# A minibinder for a mussel craniofacial development protein 2-like target

A tryptophan, the second of two in a row, sits in a loop beside a β-strand of craniofacial development protein 2-like from Mytilus. This loop and strand form much of the site addressed here by an 87-residue minibinder. All the structures and binding effects that follow are inferred by computation, and none has been measured.

The target, possibly one domain of the full protein: MPKSLLRVGGWNFRTKYEVGKTAQIEKEMLNYNIDILGISECWWTGYGSVITTNGQKIVYSGRKDNIHREVVAIIMNKQASKALIEWKHIGERLITARFHSKYVKLTLIQSYAPTNEADIETKTDFYEKFRSVMEGVHTHDVALVNGDLNAKVGR

The starting binder: DPDVDALKRLLRRILRRLGEGRVTFTTEFRGRRLRITLLLRRLPDGDVKLDANVEMDGDTLEIENIADSLDNVVDQVVHFIAGWVAQ

The predicted pose of the binder on its target:
């Protein structure tokens, strides 16, 4: 287990994927000394994980259709990847990952809330899943909620 | 991008013929020789789950448990390969 703290950042892509975006993200994590980066609105569909030669790990959860808009991901450098306990793909708007940390375990919840323009069913589904995730956080974990909050009050 | 499209077509052809199971092959992509191992599994809902290992000049990309339709997992794998080769 690393003795140092894990540094967590957040990044909302405003555009669809480009070839090479992963490399840009890796460079920025190094430049800003970030170990764990939550992102949204990246290109990926379905869910899965990727491990690079350098031990960096990406886990993601997106849409099943061909729409590359709603996706959430967590990118980990080598140190954070080694600290990963578990991760869960909840849907295109929610992903969680749990880590060993210096003093306590950390649960990162990366979210991408629906816009105020989304139908009531979509908003209700998101907040029910979000509530369920929060209720399921282990008692002794520090929970960090990250992501872009697009919708207002109507929740 | 014709190189990306060609790789997608190749992977789709291979995986459709495979149905399920493991396959290893080599190909060229943007002047680089890639050795690709795919493990394809069918899921009860009609989707697939794909693992991929890609080797290039001693470097390795590991892609695990990508789950989606066959066409979408291929697109995703090729996307990761293209970004990785470009680094």
């Amino acid at each position: 287990m690393p003795k140092s703290l894990l540094r967590v950042g957040g990044w909302n892509f405003r555009t669809k994927y480009e070839v090479g975006k992963t490399a840009q993200i890796e460079k920025e994590m190094l430049n800003y000394n970030i170990d764990i980066l939550g992102i949204s609105e990246c290109w990926w569909t379905g869910y899965g994980s990727v491990i690079t030669t350098n031990g960096q790990k990406i886990v993601y959860s997106g849409r099943k259709d061909n729409i590359h808009r709603e996706v959430v991901a967590i990118i980990m450098n080598k140190q954070a990847s080694k600290a990963l306990i578990e991760w869960k793909h909840i849907g295109e708007r929610l992903i969680t990952a749990r880590f060993h940390s210096k003093y306590v375990k950390l649960t990162l919840i990366q979210s991408y809330a629906p816009t105020n323009e989304a139908d009531i069913e979509t908003k209700t589904d998101f907040y029910e899943k979000f509530r369920s995730v929060m209720e399921g956080v282990h008692t002794h974990d520090v929970a960090l909620v990250n992501g872009d909050l697009n919708a207002k009050v109507g929740r | 991008d014709p190189d990306v499209d060609a790789l997608k077509r190749l992977l789709r052809r291979i995986l459709r013929r495979l149905g399920e199971g493991r396959v290893t092959f080599t190909t060229e992509f943007r002047g680089r020789r890639l050795r690709i191992t795919l493990l394809l599994r069918r899921l009860p809902d009609g989707d697939v789950k794909l693992d991929a290992n890609v080797e290039m000049d001693g470097d390795t990309l590991e892609i695990e448990n990508i789950a989606d339709s066959l066409d979408n997992v291929v697109d995703q794998v090729v996307h990761f390969i293209a970004g990785w080769v470009a680094q």

The binder's fourth strand runs along the target's strand from Y47 to I51, while its second helix faces the target's W44. Each mutant is made from the incumbent, the best design so far, and compared with it.

## The strand edge and the second helix

What does E62W/E64A/A67N do to the binder's fourth strand? The three original residues form backbone hydrogen bonds with the target's I51, S49 and Y47, respectively, and A67 also rests against Y47. The result is a predicted loss. The mutant cannot be placed reliably on the target, so strand pairing may be disturbed, but no single change can be blamed.

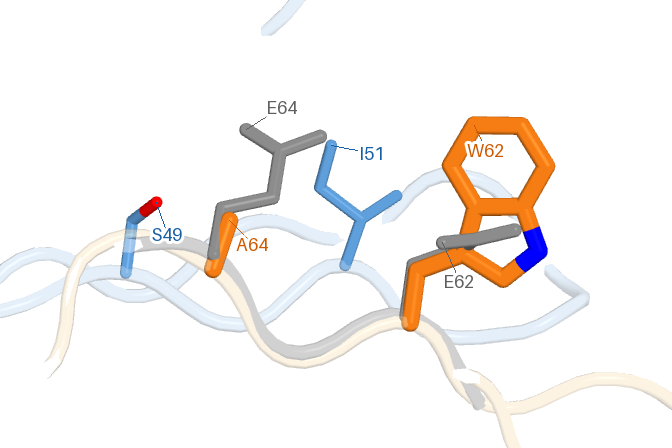
E62W and E64A near the target's S49 and I51, with the mutant laid onto the earlier design's pose, old side chains in gray, new ones in orange and target residues in blue. These views use one predicted model apiece and draw its polar contacts as dashes; the text goes by what most predictions agree on, which may be fewer bonds.

How does F80I fare in the second helix? The binder's F80 lies against the target's W44, V50 and Y60. Predicted affinity decreases. The model finds no convincing arrangement of the complex, perhaps because this version of the interface depends on the ring's reach.

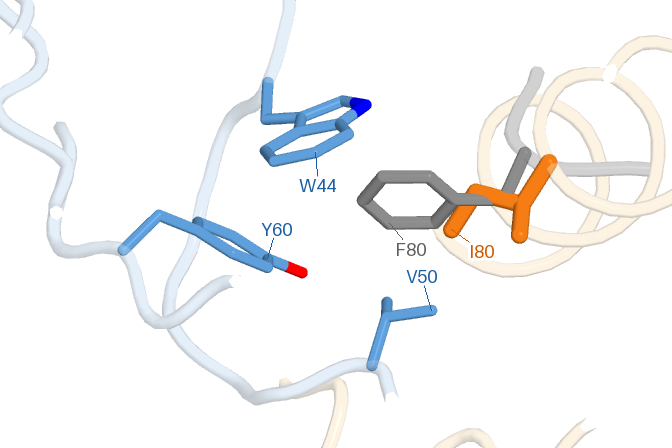
F80I beside the target's W44, V50 and Y60.

What if the two changes D68A/F80I are made together? The binder's D68, in a loop, hydrogen-bonds to the target's T45 and the backbone of G46, while F80 meets the same three residues as before. This is a predicted loss, again with an uncertain placement. Since F80I alone does as much, the effect of D68A cannot be read.

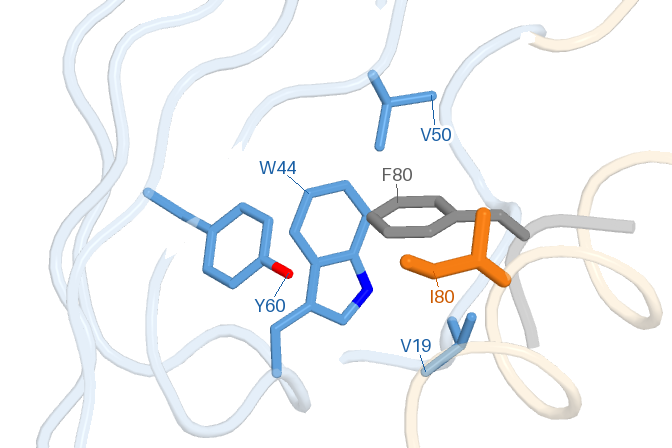
F80I with the target's V19, W44, V50 and Y60.

What follows from N72L/Q76I/Q87R? In the helix, N72 only grazes the target's T45, K64 and N66, and Q76 contacts W44 and Y60 and hydrogen-bonds to the T45 backbone. The terminal Q87 rests on the target's A23. Predicted affinity increases greatly, and this mutant becomes the incumbent.

L72 now lies against the target's D65 and N66, I76 keeps contact with W44, and R87 adds a salt bridge to E26. The binder's strand also resettles, with A67 giving up the target's Y47. Closer seating of the helix may explain the predicted gain, though the three changes share the credit.

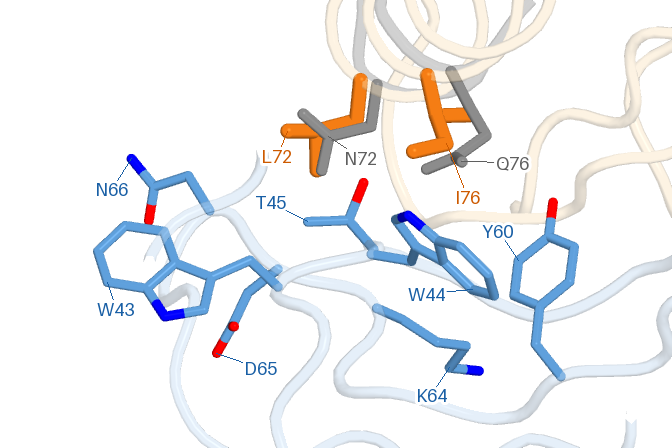
N72L and Q76I among the target's W43, W44, T45, Y60, K64, D65 and N66.

How does the new incumbent respond to F80L? F80 still meets the target's W44, V50 and Y60. Predicted affinity is essentially unchanged, and the change is not kept. Leucine retains W44 and V50 and trades Y60 for V19, suggesting that an aliphatic side chain can now serve here.

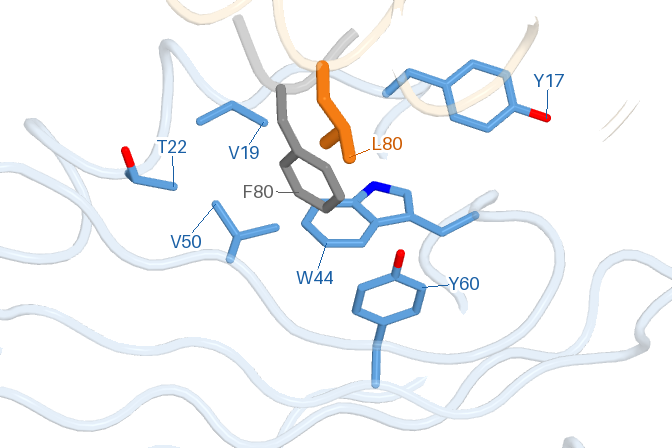
F80L with the target's Y17, V19, T22, W44, V50 and Y60.

## The fourth strand and the target's lysine loop

What is the effect of N65E? The binder's N65, on the fourth strand, hydrogen-bonds to the target's Y60 and T45 backbone. There is neither a predicted gain nor a loss, so N65 stays. Glutamate keeps the bond to Y60 and leans on its ring, but drops the bond to T45. Extra contacts from the binder's helix to the target's W43 and T45 may compensate.

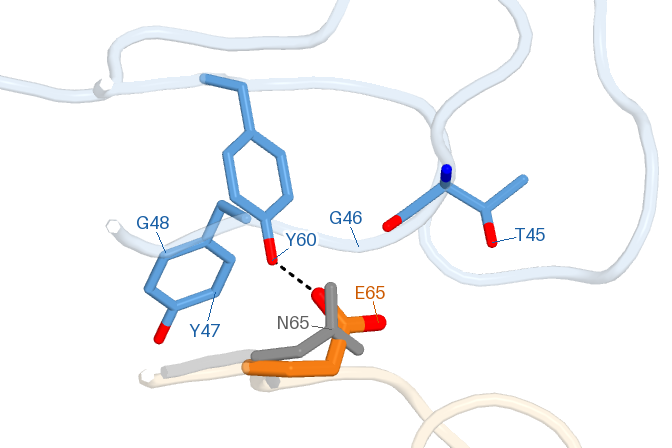
N65E near the target's T45, G46, Y47, G48 and Y60.

What happens with D47N, on the binder's third strand? D47 lies against the target's K64 and forms a salt bridge with it. Predicted affinity decreases. Asparagine hardly reaches the lysine, and because it has nearly the shape of aspartate, the missing negative charge is the likely cause.

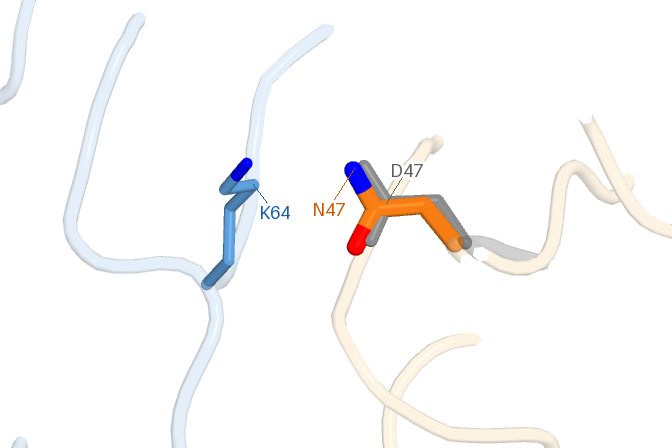
D47N opposite the target's K64.

Where does I66R/D68A/I76A leave the design? The binder's I66 now pairs its backbone with the target's Y47 and rests against it, D68 does likewise with K64, and I76 touches W44. Predicted affinity holds level, and the incumbent stands. Arginine preserves the pairing and adds a hydrogen bond to Y47, while both alanines make only faint contact. These effects may cancel, or each may be small.

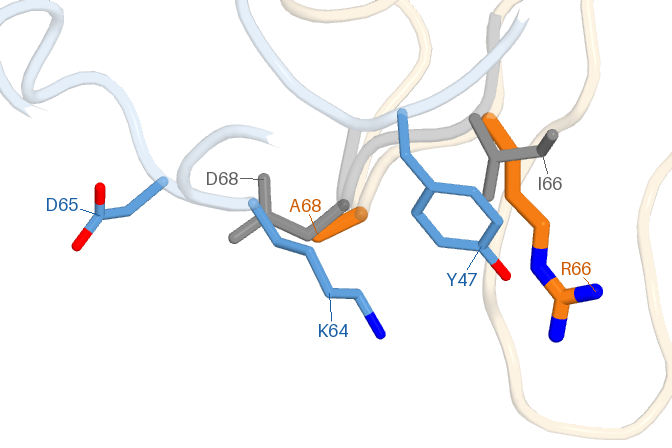
I66R and D68A near the target's Y47, K64 and D65.

How does L61Y play out near the start of the fourth strand? L61 sits against the target's V50. The prediction shows no real difference, and leucine remains. Tyrosine contacts the target's T52 instead, apparently exchanging one modest contact for another.

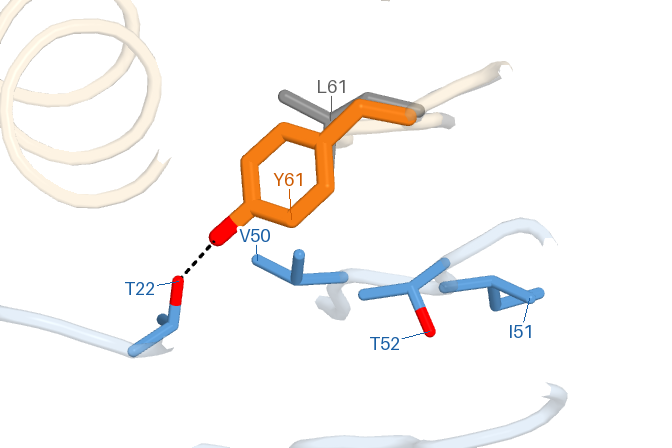
L61Y beside the target's T22, V50, I51 and T52.

## The helix face and the chain's end

What does F80I do in the present incumbent? F80 is still in contact with the target's W44, V50 and Y60. This time there is a predicted gain, and the change is carried forward. Isoleucine meets V19, W44 and V50, while the binder's L61 and I63 ease away from V50 and its H79 leaves the target's Y17.

The same change gave a predicted loss in the starting design, so its value depends on N72L/Q76I/Q87R. The resettled interface may suit a compact branched side chain, though the contacts do not explain why isoleucine does better than leucine.

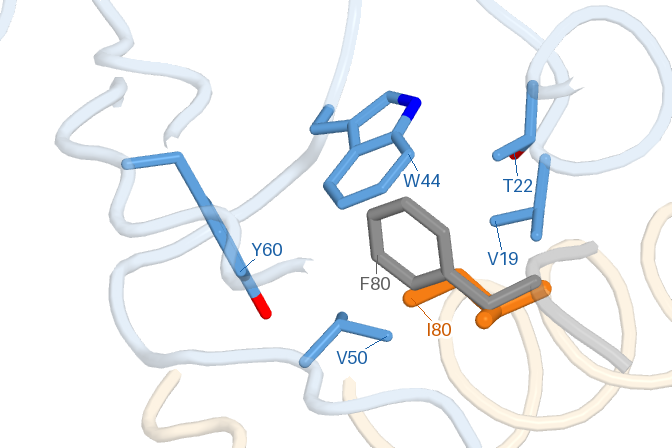
F80I among the target's V19, T22, W44, V50 and Y60.

What comes of E64Y/H79N? The binder's E64 pairs its backbone with the target's S49 and makes further hydrogen bonds to S49 and Y60, whereas H79 just brushes W44. A large predicted loss follows, and the mutant has no dependable position on the target. E64 has more contacts to lose and is the likelier cause, but H79N is not tested separately.

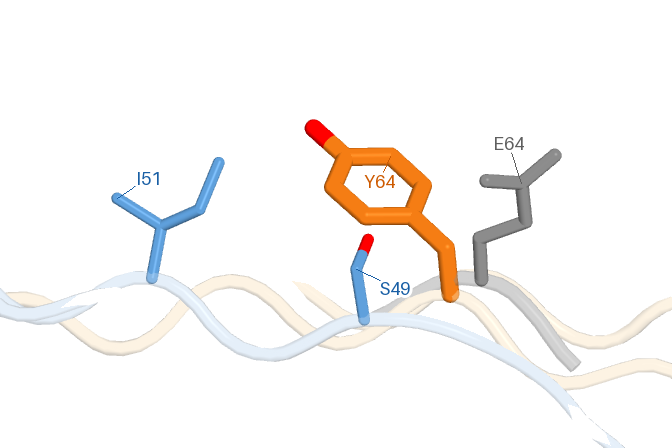
E64Y near the target's S49 and I51.

How do the two methionines of L61M/E64M compare with the incumbent? L61 now only skims the target's V50, I51 and T52, and E64 has its bonds to S49 and Y60. Predicted affinity decreases. M61 reaches V50, and M64 touches G48 and keeps the backbone pairing with S49, but the other hydrogen bonds disappear. The added nonpolar contact probably does not make up for them.

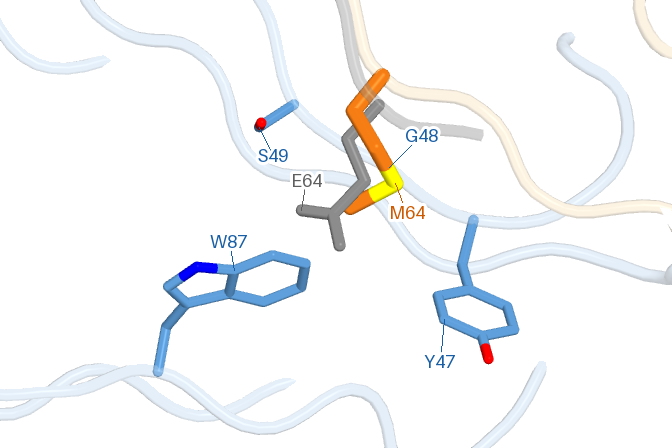
E64M with the target's Y47, G48, S49 and W87.

What does R87Q do at the binder's last residue? In this incumbent, R87 has no lasting contact with the target. Predicted affinity stays about where it was, and arginine is retained. Glutamine hydrogen-bonds to the target's T22 and A23 backbone and rests on A23, but bonds made by a mobile chain end may be worth little.

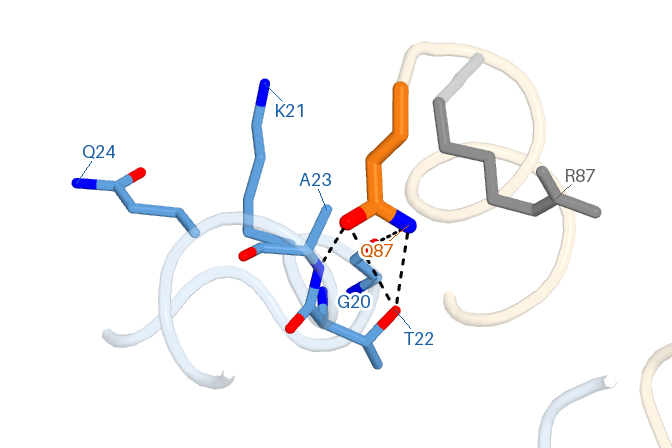
R87Q beside the target's G20, K21, T22, A23 and Q24.

What is the outcome of D68S/I80F? The binder's D68 pairs its backbone with the target's K64 and lies against it, and I80 meets V19, W44 and V50. The mutant shows a predicted loss. Serine keeps the pairing and adds a hydrogen bond, while phenylalanine recovers Y60 in place of V19. Undoing F80I could account for the result by itself, so the part played by D68S is unknown.

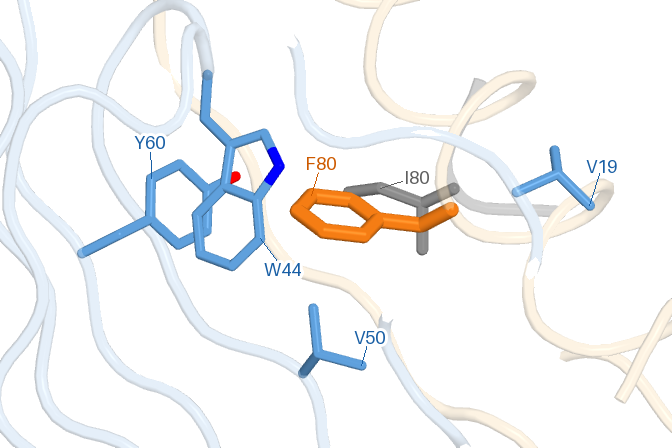
I80F with the target's V19, W44, V50 and Y60.

## Along the paired strands and the tryptophan loop

What does I63T/W84M bring? The binder's I63 is in light contact with the target's S49 and V50, and W84, in the helix, grazes V19. Predicted affinity decreases. T63 bonds to the S49 backbone and touches V50, while M84 finds no stable partner. The binder's E64 and N65 lose hydrogen bonds to the target's S49, Y60 and T45, which may outweigh the new one.

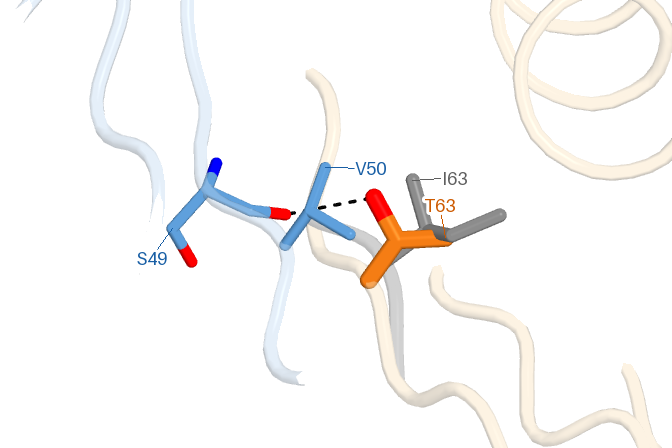
I63T beside the target's S49 and V50.

How does D47T/I63H/A67L turn out? D47 holds the salt bridge to the target's K64, I63 skims S49 and V50, and A67 lies loosely by T45, G46 and K64. The answer is a large predicted loss. H63 touches V50 and bonds to Y60, and L67 presses against all three neighbors, but T47 scarcely meets K64. As with D47N, the broken salt bridge probably contributes, and the bulkier residues may add strain.

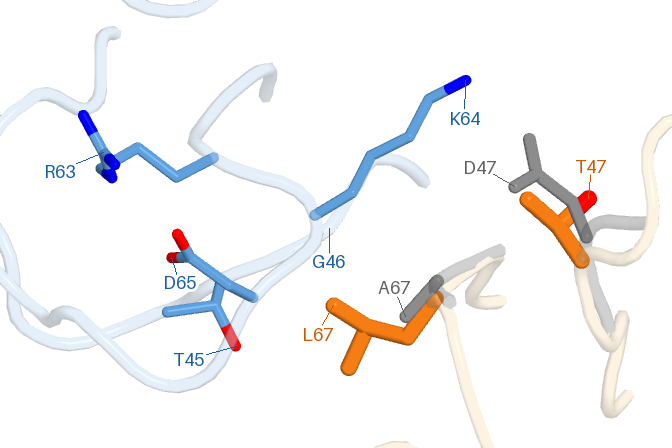
A67L and D47T near the target's T45, G46, R63, K64 and D65.

What about I66N? The binder's I66 pairs its backbone with the target's Y47 and leans against it. Predicted affinity is much the same, and the change is set aside. Asparagine preserves both contacts and adds a bond to the Y47 backbone, while the binder's E64 loses one to S49. Along with the earlier arginine, this suggests that backbone pairing matters more here than side-chain identity.

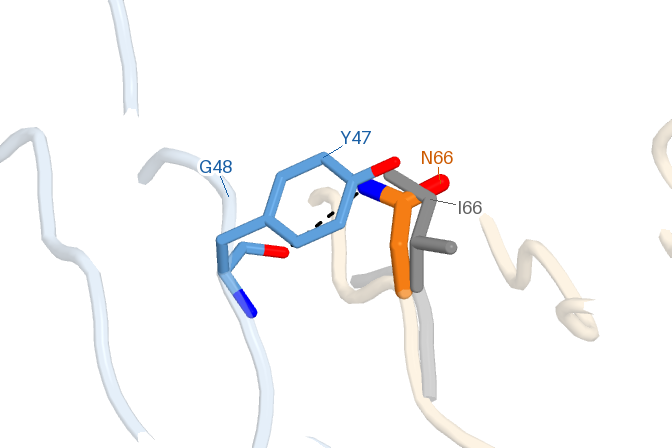
I66N beside the target's Y47 and G48.

What results from E62V/I76Q? The binder's E62 pairs its backbone with the target's I51, and I76 rests on W44. Predicted affinity increases, and this mutant takes over as the incumbent. V62 keeps the pairing, and Q76, the starting residue restored, touches W44 while regaining its hydrogen bond to the T45 backbone. Valine's preference for strands and that recovered bond are both plausible reasons, and neither change is tested alone.

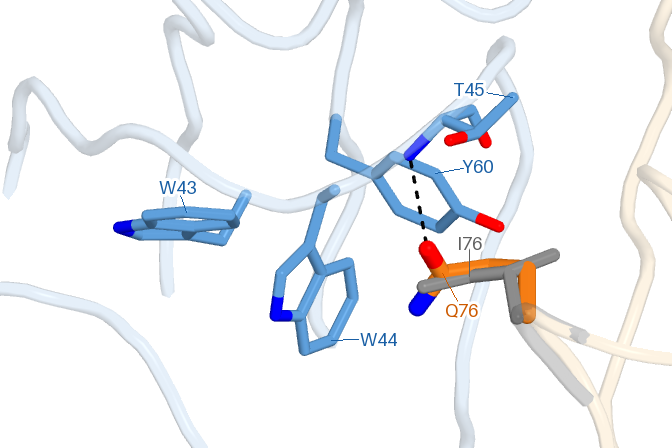
I76Q among the target's W43, W44, T45 and Y60.

## The assembled interface

That last mutant is the best design overall, with a confidently modelled interface and a large predicted gain over the start. Its net changes are E62V/N72L/F80I/Q87R.

The final binder: DPDVDALKRLLRRILRRLGEGRVTFTTEFRGRRLRITLLLRRLPDGDVKLDANVEMDGDTLVIENIADSLDLVVDQVVHIIAGWVAR

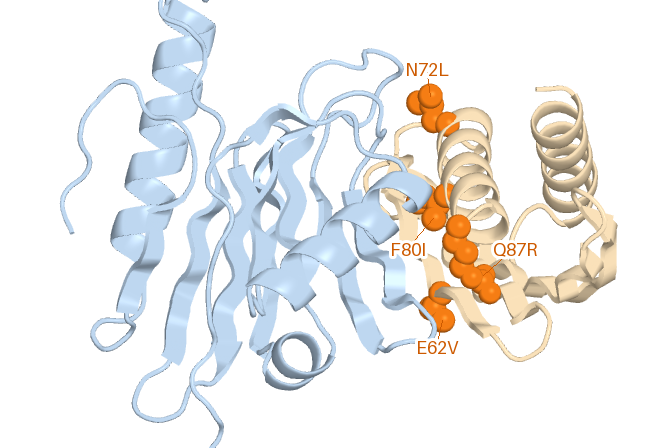
The final complex, with the target in pale blue, the binder in pale orange and side chains that differ from the start as orange spheres.

The predictions favor a binder whose strand pairs with the target's backbone at T53, I51, S49 and Y47, through binder positions 60, 62, 64 and 66. Valine suits position 62, and position 66 tolerates varied side chains. Glutamate at 64 and asparagine or glutamate at 65 supply hydrogen bonds around the target's S49 and Y60. The target's K64 calls for a negative charge, provided by the binder's D47, and also pairs with the backbone at position 68.

On the helix, the favored combination is leucine at 72 against the target's T45, D65 and N66, glutamine at 76 beside W44 and T45, and isoleucine at 80 against W44 and V50. That isoleucine brings a predicted gain only after the interface has resettled.

The clearest thing to avoid is removing the charge at binder position 47. Replacing the binder's E64 or I63 also accompanies a predicted loss every time, although always alongside other changes. Extra contacts at the chain's end bring no predicted gain, and new contacts elsewhere seem a poor trade when they cost the salt bridge or several of the strand's hydrogen bonds.